# A nanobody interface on a halobacterial DUF3194 protein

An arginine at the end of a helix, just before a loop, was the most distinctive residue of this site on a DUF3194 domain-containing protein from Halobacteria. The binder was a 120-residue nanobody. All structures and effects on binding described here came from prediction, not from experiment.

Target sequence: MPTAETVVNTAAEAAEGVIFSRYRQSTVRDIDITVTFENQILDVDIYLNVPEEASPEADAVIEDAITAAESAVDDLHAHSE

Starting nanobody: QVQLQESGGGLVQPGGSLRLSCAASGSISEFNSMGWYRQDPGKGRELVALIFSGGRTIYAGSVKGRFTISRDNAKNTVYLEMSSLKPEDTAVYYCNARSFVGEIGSEEFWGQGTQVTVSS

Structure prediction before any mutation:
């Protein structure tokens, strides 16, 4: 069974991968991905600061990143017992 | 413009295998990511697998261990090897690619979709 650390790292890596598939690292002014996994509940919170003109829009990218993070670990913790 | 053409879908029994292919009309080495999404009628597209230019992969948890994404830059093709298929894998599978545009943007390309049906 995956550890909580593995679940958190998997989710964070998925979110990060999505974000940097949308934006070059040089475009991202600031990023903070916070993932917690407690009582088999995953919580992903993302702060992302990119130029106003960046495409796609940051809110859409954050939503996609959270969805990818949740999807990447969903089956793992659902089978933990 | 870049065009993506999926193939390899079809009808398969539970436990069976399929290989999906996504051929690009241009070089896939320019893409920052490529991947597969799937969609049930009336729902949004859900991520199945992504592969990034550096070779990292991401899988939905529901397919991890059963599906493998890979790419062949020489053939400009991305593959999804699907094994141990289940009825819940039934969906239209779409190929997706993204590339950077300038310094601050990216654009997205979609294929037409290929139907995968796992009979129950």
């Amino acid at each position: 069974m995956p550890t909580a650390e593995t679940v958190v790292n998997t989710a964070a890596e998925a979110a990060e991968g999505v974000i940097f598939s949308r934006y070059r690292q040089s475009t991202v002014r600031d990023i903070d991905i916070t993932v917690t996994f407690e009582n088999q509940i995953l919580d992903v919170d993302i702060y992302l600061n990119v130029p106003e003109e960046a495409s796609p829009e940051a809110d859409a990218v954050i939503e996609d990143a959270i969805t990818a993070a949740e999807s990447a670990v969903d089956d793992l913790h659902a089978h933990s017992e | 413009q870049v065009q993506l053409q999926e193939s390899g879908g079809g009808l398969v029994q539970p436990g069976g295998s399929l290989r999906l292919s996504c051929a690009a009309s241009g070089s896939i080495s320019e893409f920052n990511s490529m991947g597969w999404y799937r969609q049930d009628p009336g729902k949004g597209r859900e991520l199945v697998a992504l592969i990034f230019s550096g070779g990292r992969t991401i899988y939905a948890g529901s397919v991890k261990g059963r599906f493998t994404i890979s790419r062949d830059n020489a053939k400009n093709t991305v593959y999804l090897e699907m094994s141990s298929l289940k009825p819940e894998d039934t969906a239209v599978y779409y190929c997706n690619a993204r590339s950077f545009v300038g310094e601050i943007g990216s654009e997205e390309f979609w294929g037409q979709g290929t139907q995968v049906t796992v009979s129950s």

Numbering runs sequentially along each chain, without an antibody scheme. Each design was compared with the parent, the best design up to that point. Substituted residues belong to the binder and their contact partners to the target.

## CDR3 around target Arg22

Design 1 combined G102A, G105L and S106A. Gly102 had made a backbone hydrogen bond to Arg24, and Gly105 had grazed Arg22 and Ser55. Ser106 had rested against Arg22, hydrogen bonding to its backbone and that of Ser55. The combination was predicted to diminish binding sharply and gave no reliable pose. Lost glycine flexibility or the missing serine hydroxyl may have unsettled the loop.

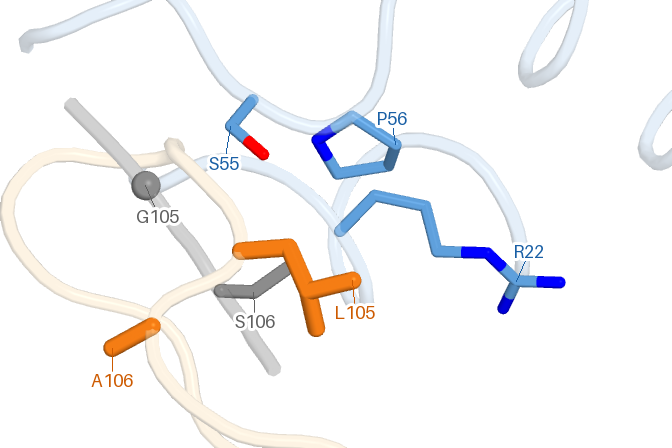
S106A and G105L overlaid on the parent's pose near Arg22, Ser55 and Pro56, with old side chains gray, new ones orange and target residues blue. Here and below, any dashes link polar atoms that lie close in one sampled model; only those that persist from model to model count as bonds in the text.

Design 2 paired S106A with F52L in CDR2, where Phe52 had covered Gly17 and Ser21. It was less likely to bind, by the model, and its placement was uncertain. Alanine cannot form a side-chain hydrogen bond, although the smaller residue at 52 could also have contributed.

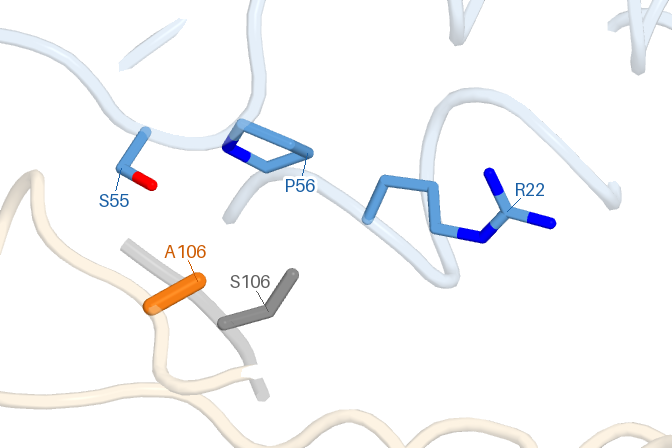
S106A beside target Arg22, Ser55 and Pro56.

Design 3 carried S106Q and F100R, the latter replacing a ring that lay along Arg22, Tyr23 and Arg24. Predicted binding fell steeply, with no dependable pose. A positive charge beside two target arginines was a plausible liability, as was the longer side chain at 106.

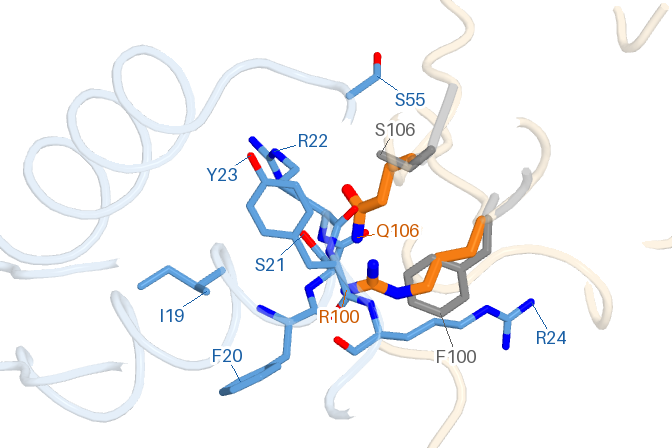
F100R and S106Q overlaid on the parent's pose near target residues Ile19 to Arg24 and Ser55.

## CDR1 and CDR2 along the helix bearing Ser21

In design 4, S106D accompanied N32L. Asn32 had touched Ser21 and hydrogen bonded to its backbone. The model judged this pair much less likely to bind and could not place it with confidence. Leucine lacks the amide, and aspartate cannot readily replace serine as a hydrogen-bond donor.

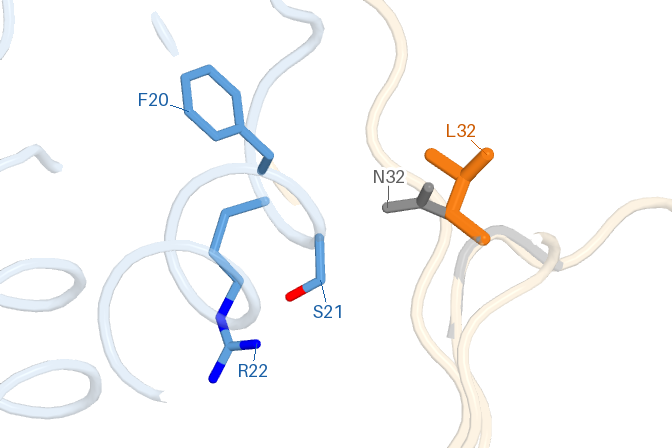
N32L overlaid on the parent's pose near target Phe20, Ser21 and Arg22.

Design 5 changed the same Ser21 contact with N32F and added G105N at the glycine near Arg22 and Ser55. A large loss of binding was predicted, and no clear pose emerged. Both substitutions added bulk where room may have been limited.

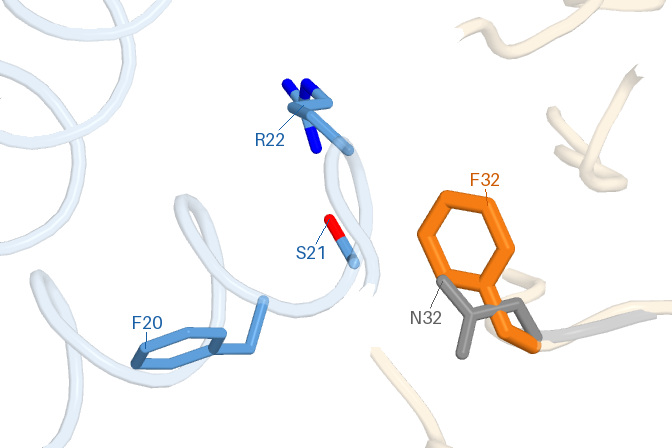
N32F overlaid on the parent's pose beside target Phe20, Ser21 and Arg22.

N32D and F52S, in design 6, altered residues that had both touched Ser21. Together they were predicted to diminish binding greatly, leaving the complex undefined. Aspartate kept the size of asparagine but not its donor group, while serine offered little nonpolar surface to Gly17.

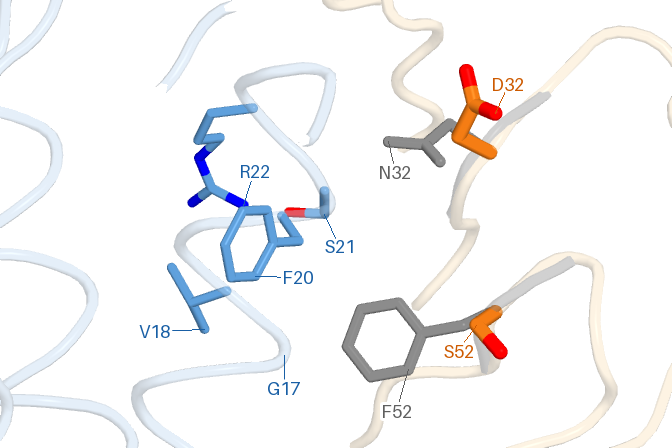
N32D and F52S overlaid on the parent's pose near target Gly17, Val18 and Ser21.

Design 7 introduced F52P at the Gly17 and Ser21 contact and S106N at the Arg22 and Ser55 contact. By the model it was less likely to bind, with no trustworthy placement. Proline may have distorted CDR2, and asparagine may have been too large for the serine's position.

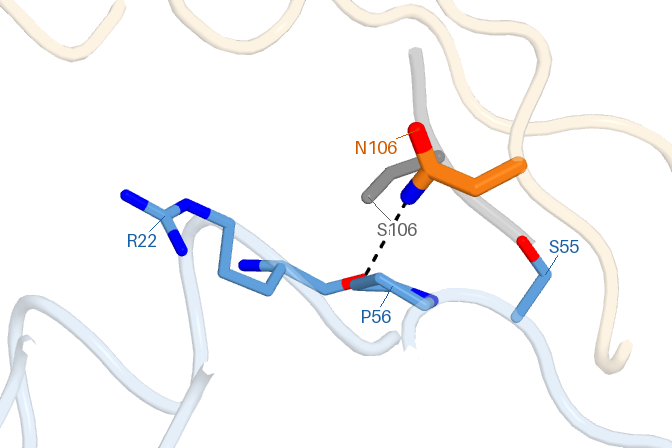
S106N beside target Arg22, Ser55 and Pro56.

## The CDR2 edge and the CDR3 loop

Design 8 joined I58Y, at a residue touching Ala14, with R98D. Arg98 had lain against Arg22 despite their like charges. Predicted binding dropped sharply, and the pose was unresolved. Reversing the charge might have been expected to help, so the tyrosine's bulk or a poor fit of aspartate could have been responsible.

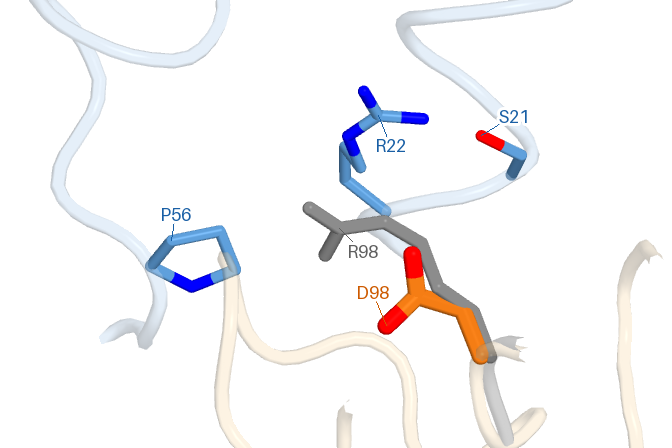
R98D overlaid on the parent's pose near target Ser21, Arg22 and Pro56.

Design 9 comprised S33T, I58Y and F100W. Ser33 had brushed Ser21, Ile58 had met Ala14, and Phe100 had spanned Arg22 to Arg24. The design was far less likely to bind, by the model, and lacked a reliable pose. All the side chains grew, which suggested crowding.

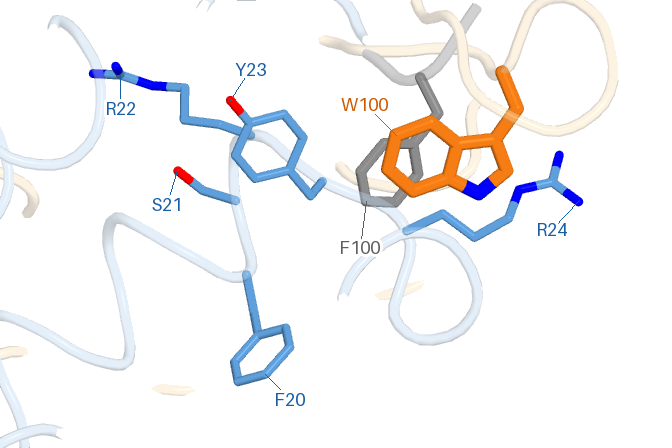
F100W beside target residues Phe20 to Arg24.

Design 10 made R98Y, G102D and I104R. Arg98 had faced Arg22 and Gly102 had bonded to Arg24, while Ile104 had touched Thr27, Glu53 and Ala54 and paired backbones with Ser55. The set was predicted to boost binding and became the parent. Tyr98 kept the Arg22 contact, Asp102 only skimmed Arg24, and Arg104 reached Pro51 while retaining the Ser55 bond. Relief of repulsion at 98 was a reasonable explanation, but no substitution was tested alone.

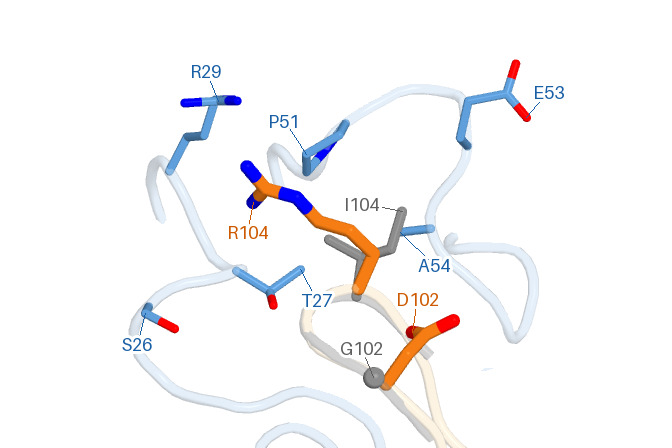
I104R and G102D near target Thr27, Arg29, Pro51, Glu53 and Ala54.

Design 11 applied N32Y to the Ser21 contact and E103S to a residue whose backbone bonded to Thr27. The model predicted greatly diminished binding and found no dependable pose. Serine could in principle keep a backbone bond, which made the large ring at 32 the likelier cause.

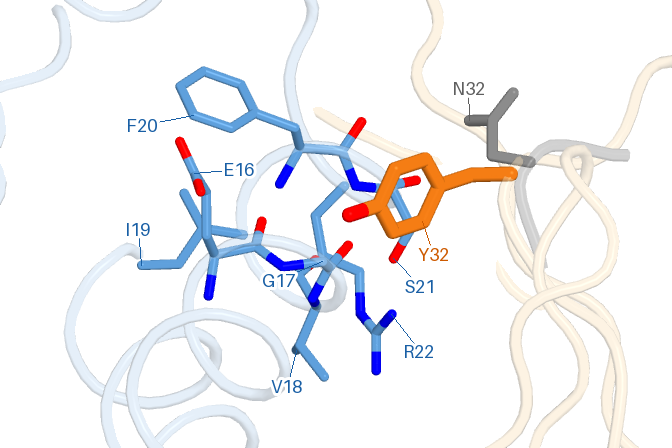
N32Y overlaid on the parent's pose near target residues Glu16 to Arg22.

Design 12 contained L50I, Y98F and S106G. Leu50 had lightly touched Val18, Tyr98 had leaned on Arg22, and Ser106 had bridged Arg22 and Ser55. Binding became much less likely, by the model, and the placement was uncertain. Both CDR3 substitutions removed a hydroxyl, and that of Ser106 had probably anchored the loop.

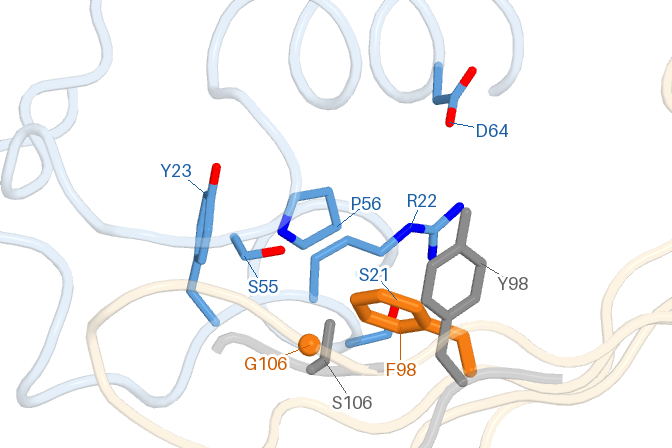
Y98F and S106G overlaid on the parent's pose near target Arg22, Ser55, Pro56 and Asp64.

## Contacts with the target helices

Design 13 combined L50M, F52W and F100S. Leu50 had grazed Val18, Phe52 had covered Gly17, Val18 and Ser21, and Phe100 had met Tyr23 and Arg24. These were predicted to diminish binding severely, with no clear pose. Tryptophan may have crowded the helix, while serine gave up nonpolar contact with the loop.

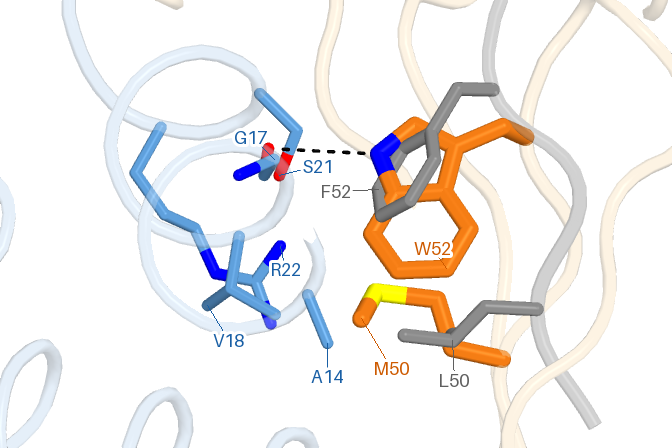
F52W and L50M near target Ala14, Gly17, Val18 and Ser21.

Design 14 returned to F52L at that helix contact, now with Y98H at the ring touching Arg22. It was more likely to bind, by the model, and replaced the parent. Leu52 touched only Gly17, whereas His98 hydrogen bonded to Arg22 and contacted Pro56 as well. Elsewhere, binder Tyr37 gained a hydrogen bond to Arg22, binder Arg56 met Ala14, and binder Ile58 reached Thr67. Neutral histidine can accept a hydrogen bond from arginine, which probably helped. Because leucine was tolerated here, S106A became the stronger suspect in design 2.

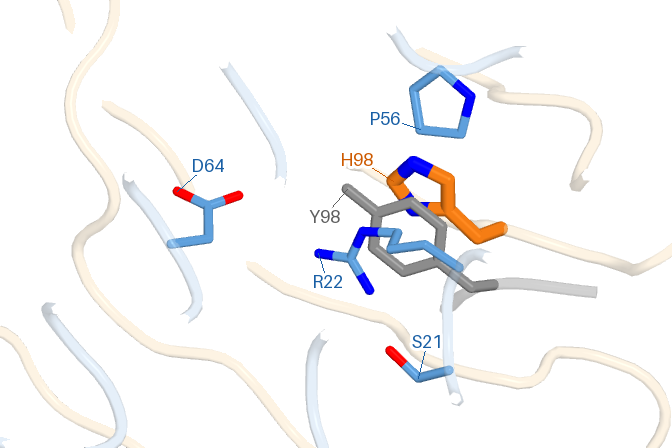
Y98H beside target Ser21, Arg22, Pro56 and Asp64.

In design 15, I58T changed a residue resting on Thr67 and Ala68, and D102T changed one at the fringe of Arg24. The pair was predicted to boost binding and was carried forward. Both threonines kept those contacts, and binder Lys64 lost a hydrogen bond to the Ser71 backbone. The contacts did not explain the gain.

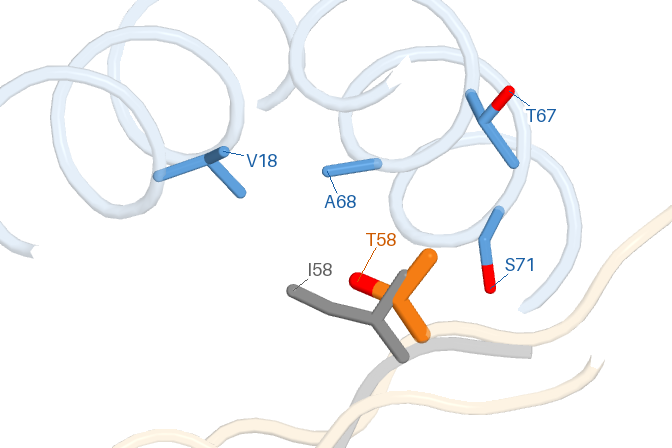
I58T beside target Val18, Thr67, Ala68 and Ser71.

Design 16 brought together S33N, T58D and G105L. Ser33 had hydrogen bonded to Arg22, Thr58 had contacted Thr67 and Ala68, and Gly105 had sat loosely among Arg22, Tyr23, Thr27 and Ser55. The model rated it far less likely to bind and gave no reliable pose. Aspartate may have suited the acidic target helix poorly, and the other substitutions may have crowded Arg22.

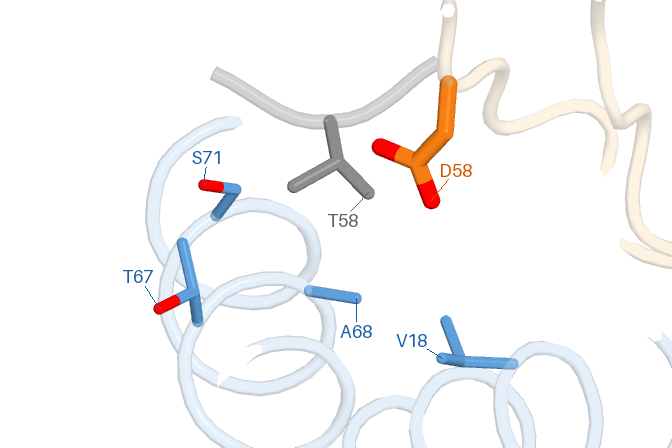
T58D overlaid on the parent's pose near target Val18, Thr67, Ala68 and Ser71.

Design 17 paired Y59N with F100I. The Tyr59 backbone had bonded to Ser71, and Phe100 had extended along Ser21 to Arg24. A boost in binding was predicted, and the design became the parent. Both new residues preserved those contacts, and binder Leu50 settled against Val18. Binder Asn32 lost its hydrogen bond to Ser21, and binder Lys64 lost a hydrogen bond to Ser71 and a salt bridge to Asp75. Isoleucine evidently supplied enough nonpolar surface, but the source of the gain was unclear.

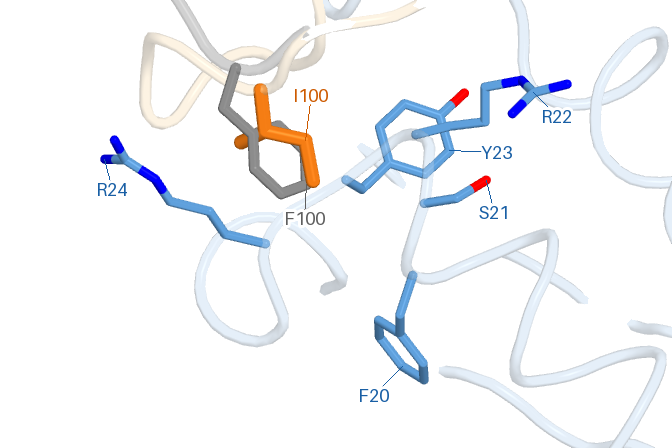
F100I beside target residues Phe20 to Arg24.

## The interface as a whole

Design 17 was the best overall, with a confidently modelled interface, and was predicted to be far more likely to bind than the starting nanobody. It carried F52L, I58T, Y59N, R98H, F100I, G102T and I104R.

Final sequence: QVQLQESGGGLVQPGGSLRLSCAASGSISEFNSMGWYRQDPGKGRELVALILSGGRTTNAGSVKGRFTISRDNAKNTVYLEMSSLKPEDTAVYYCNAHSIVTERGSEEFWGQGTQVTVSS

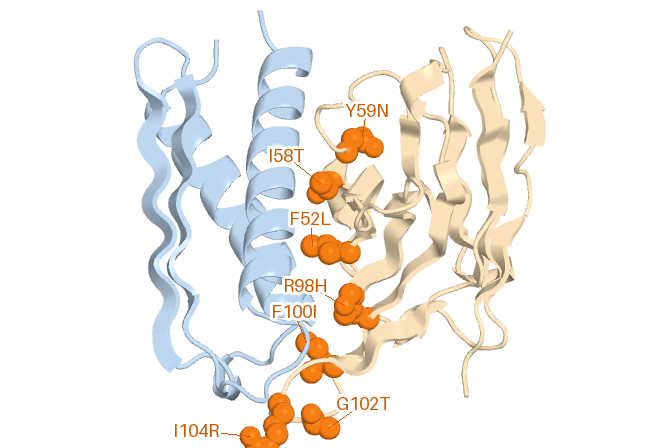
The final complex, with the target pale blue, the binder pale orange and side chains that differ from the start as orange spheres.

The predictions favored surrounding target Arg22 with compact polar residues: binder Ser33, His98 and Ser106 all hydrogen bonded to it. The backbones of binder residues 103, 104 and 106 held target Thr27 and Ser55. Medium-sized nonpolar side chains suited binder positions 50, 52 and 100, facing Val18, Gly17 and the stretch from Ser21 to Arg24. On the other target helix, binder Thr58 fitted against Thr67 and Ala68, the Asn59 backbone bonded to Ser71, and framework Tyr37 and Lys64 engaged Asp64 and Asp74, respectively.

The predictions also favored keeping binder Asn32, Gly105 and Ser106, since every design that replaced one fared worse. They argued against tryptophan or serine at 52 and 100, tyrosine or aspartate at 58, and arginine directly facing target Arg22. Because substitutions always came in groups, these preferences remained inferences.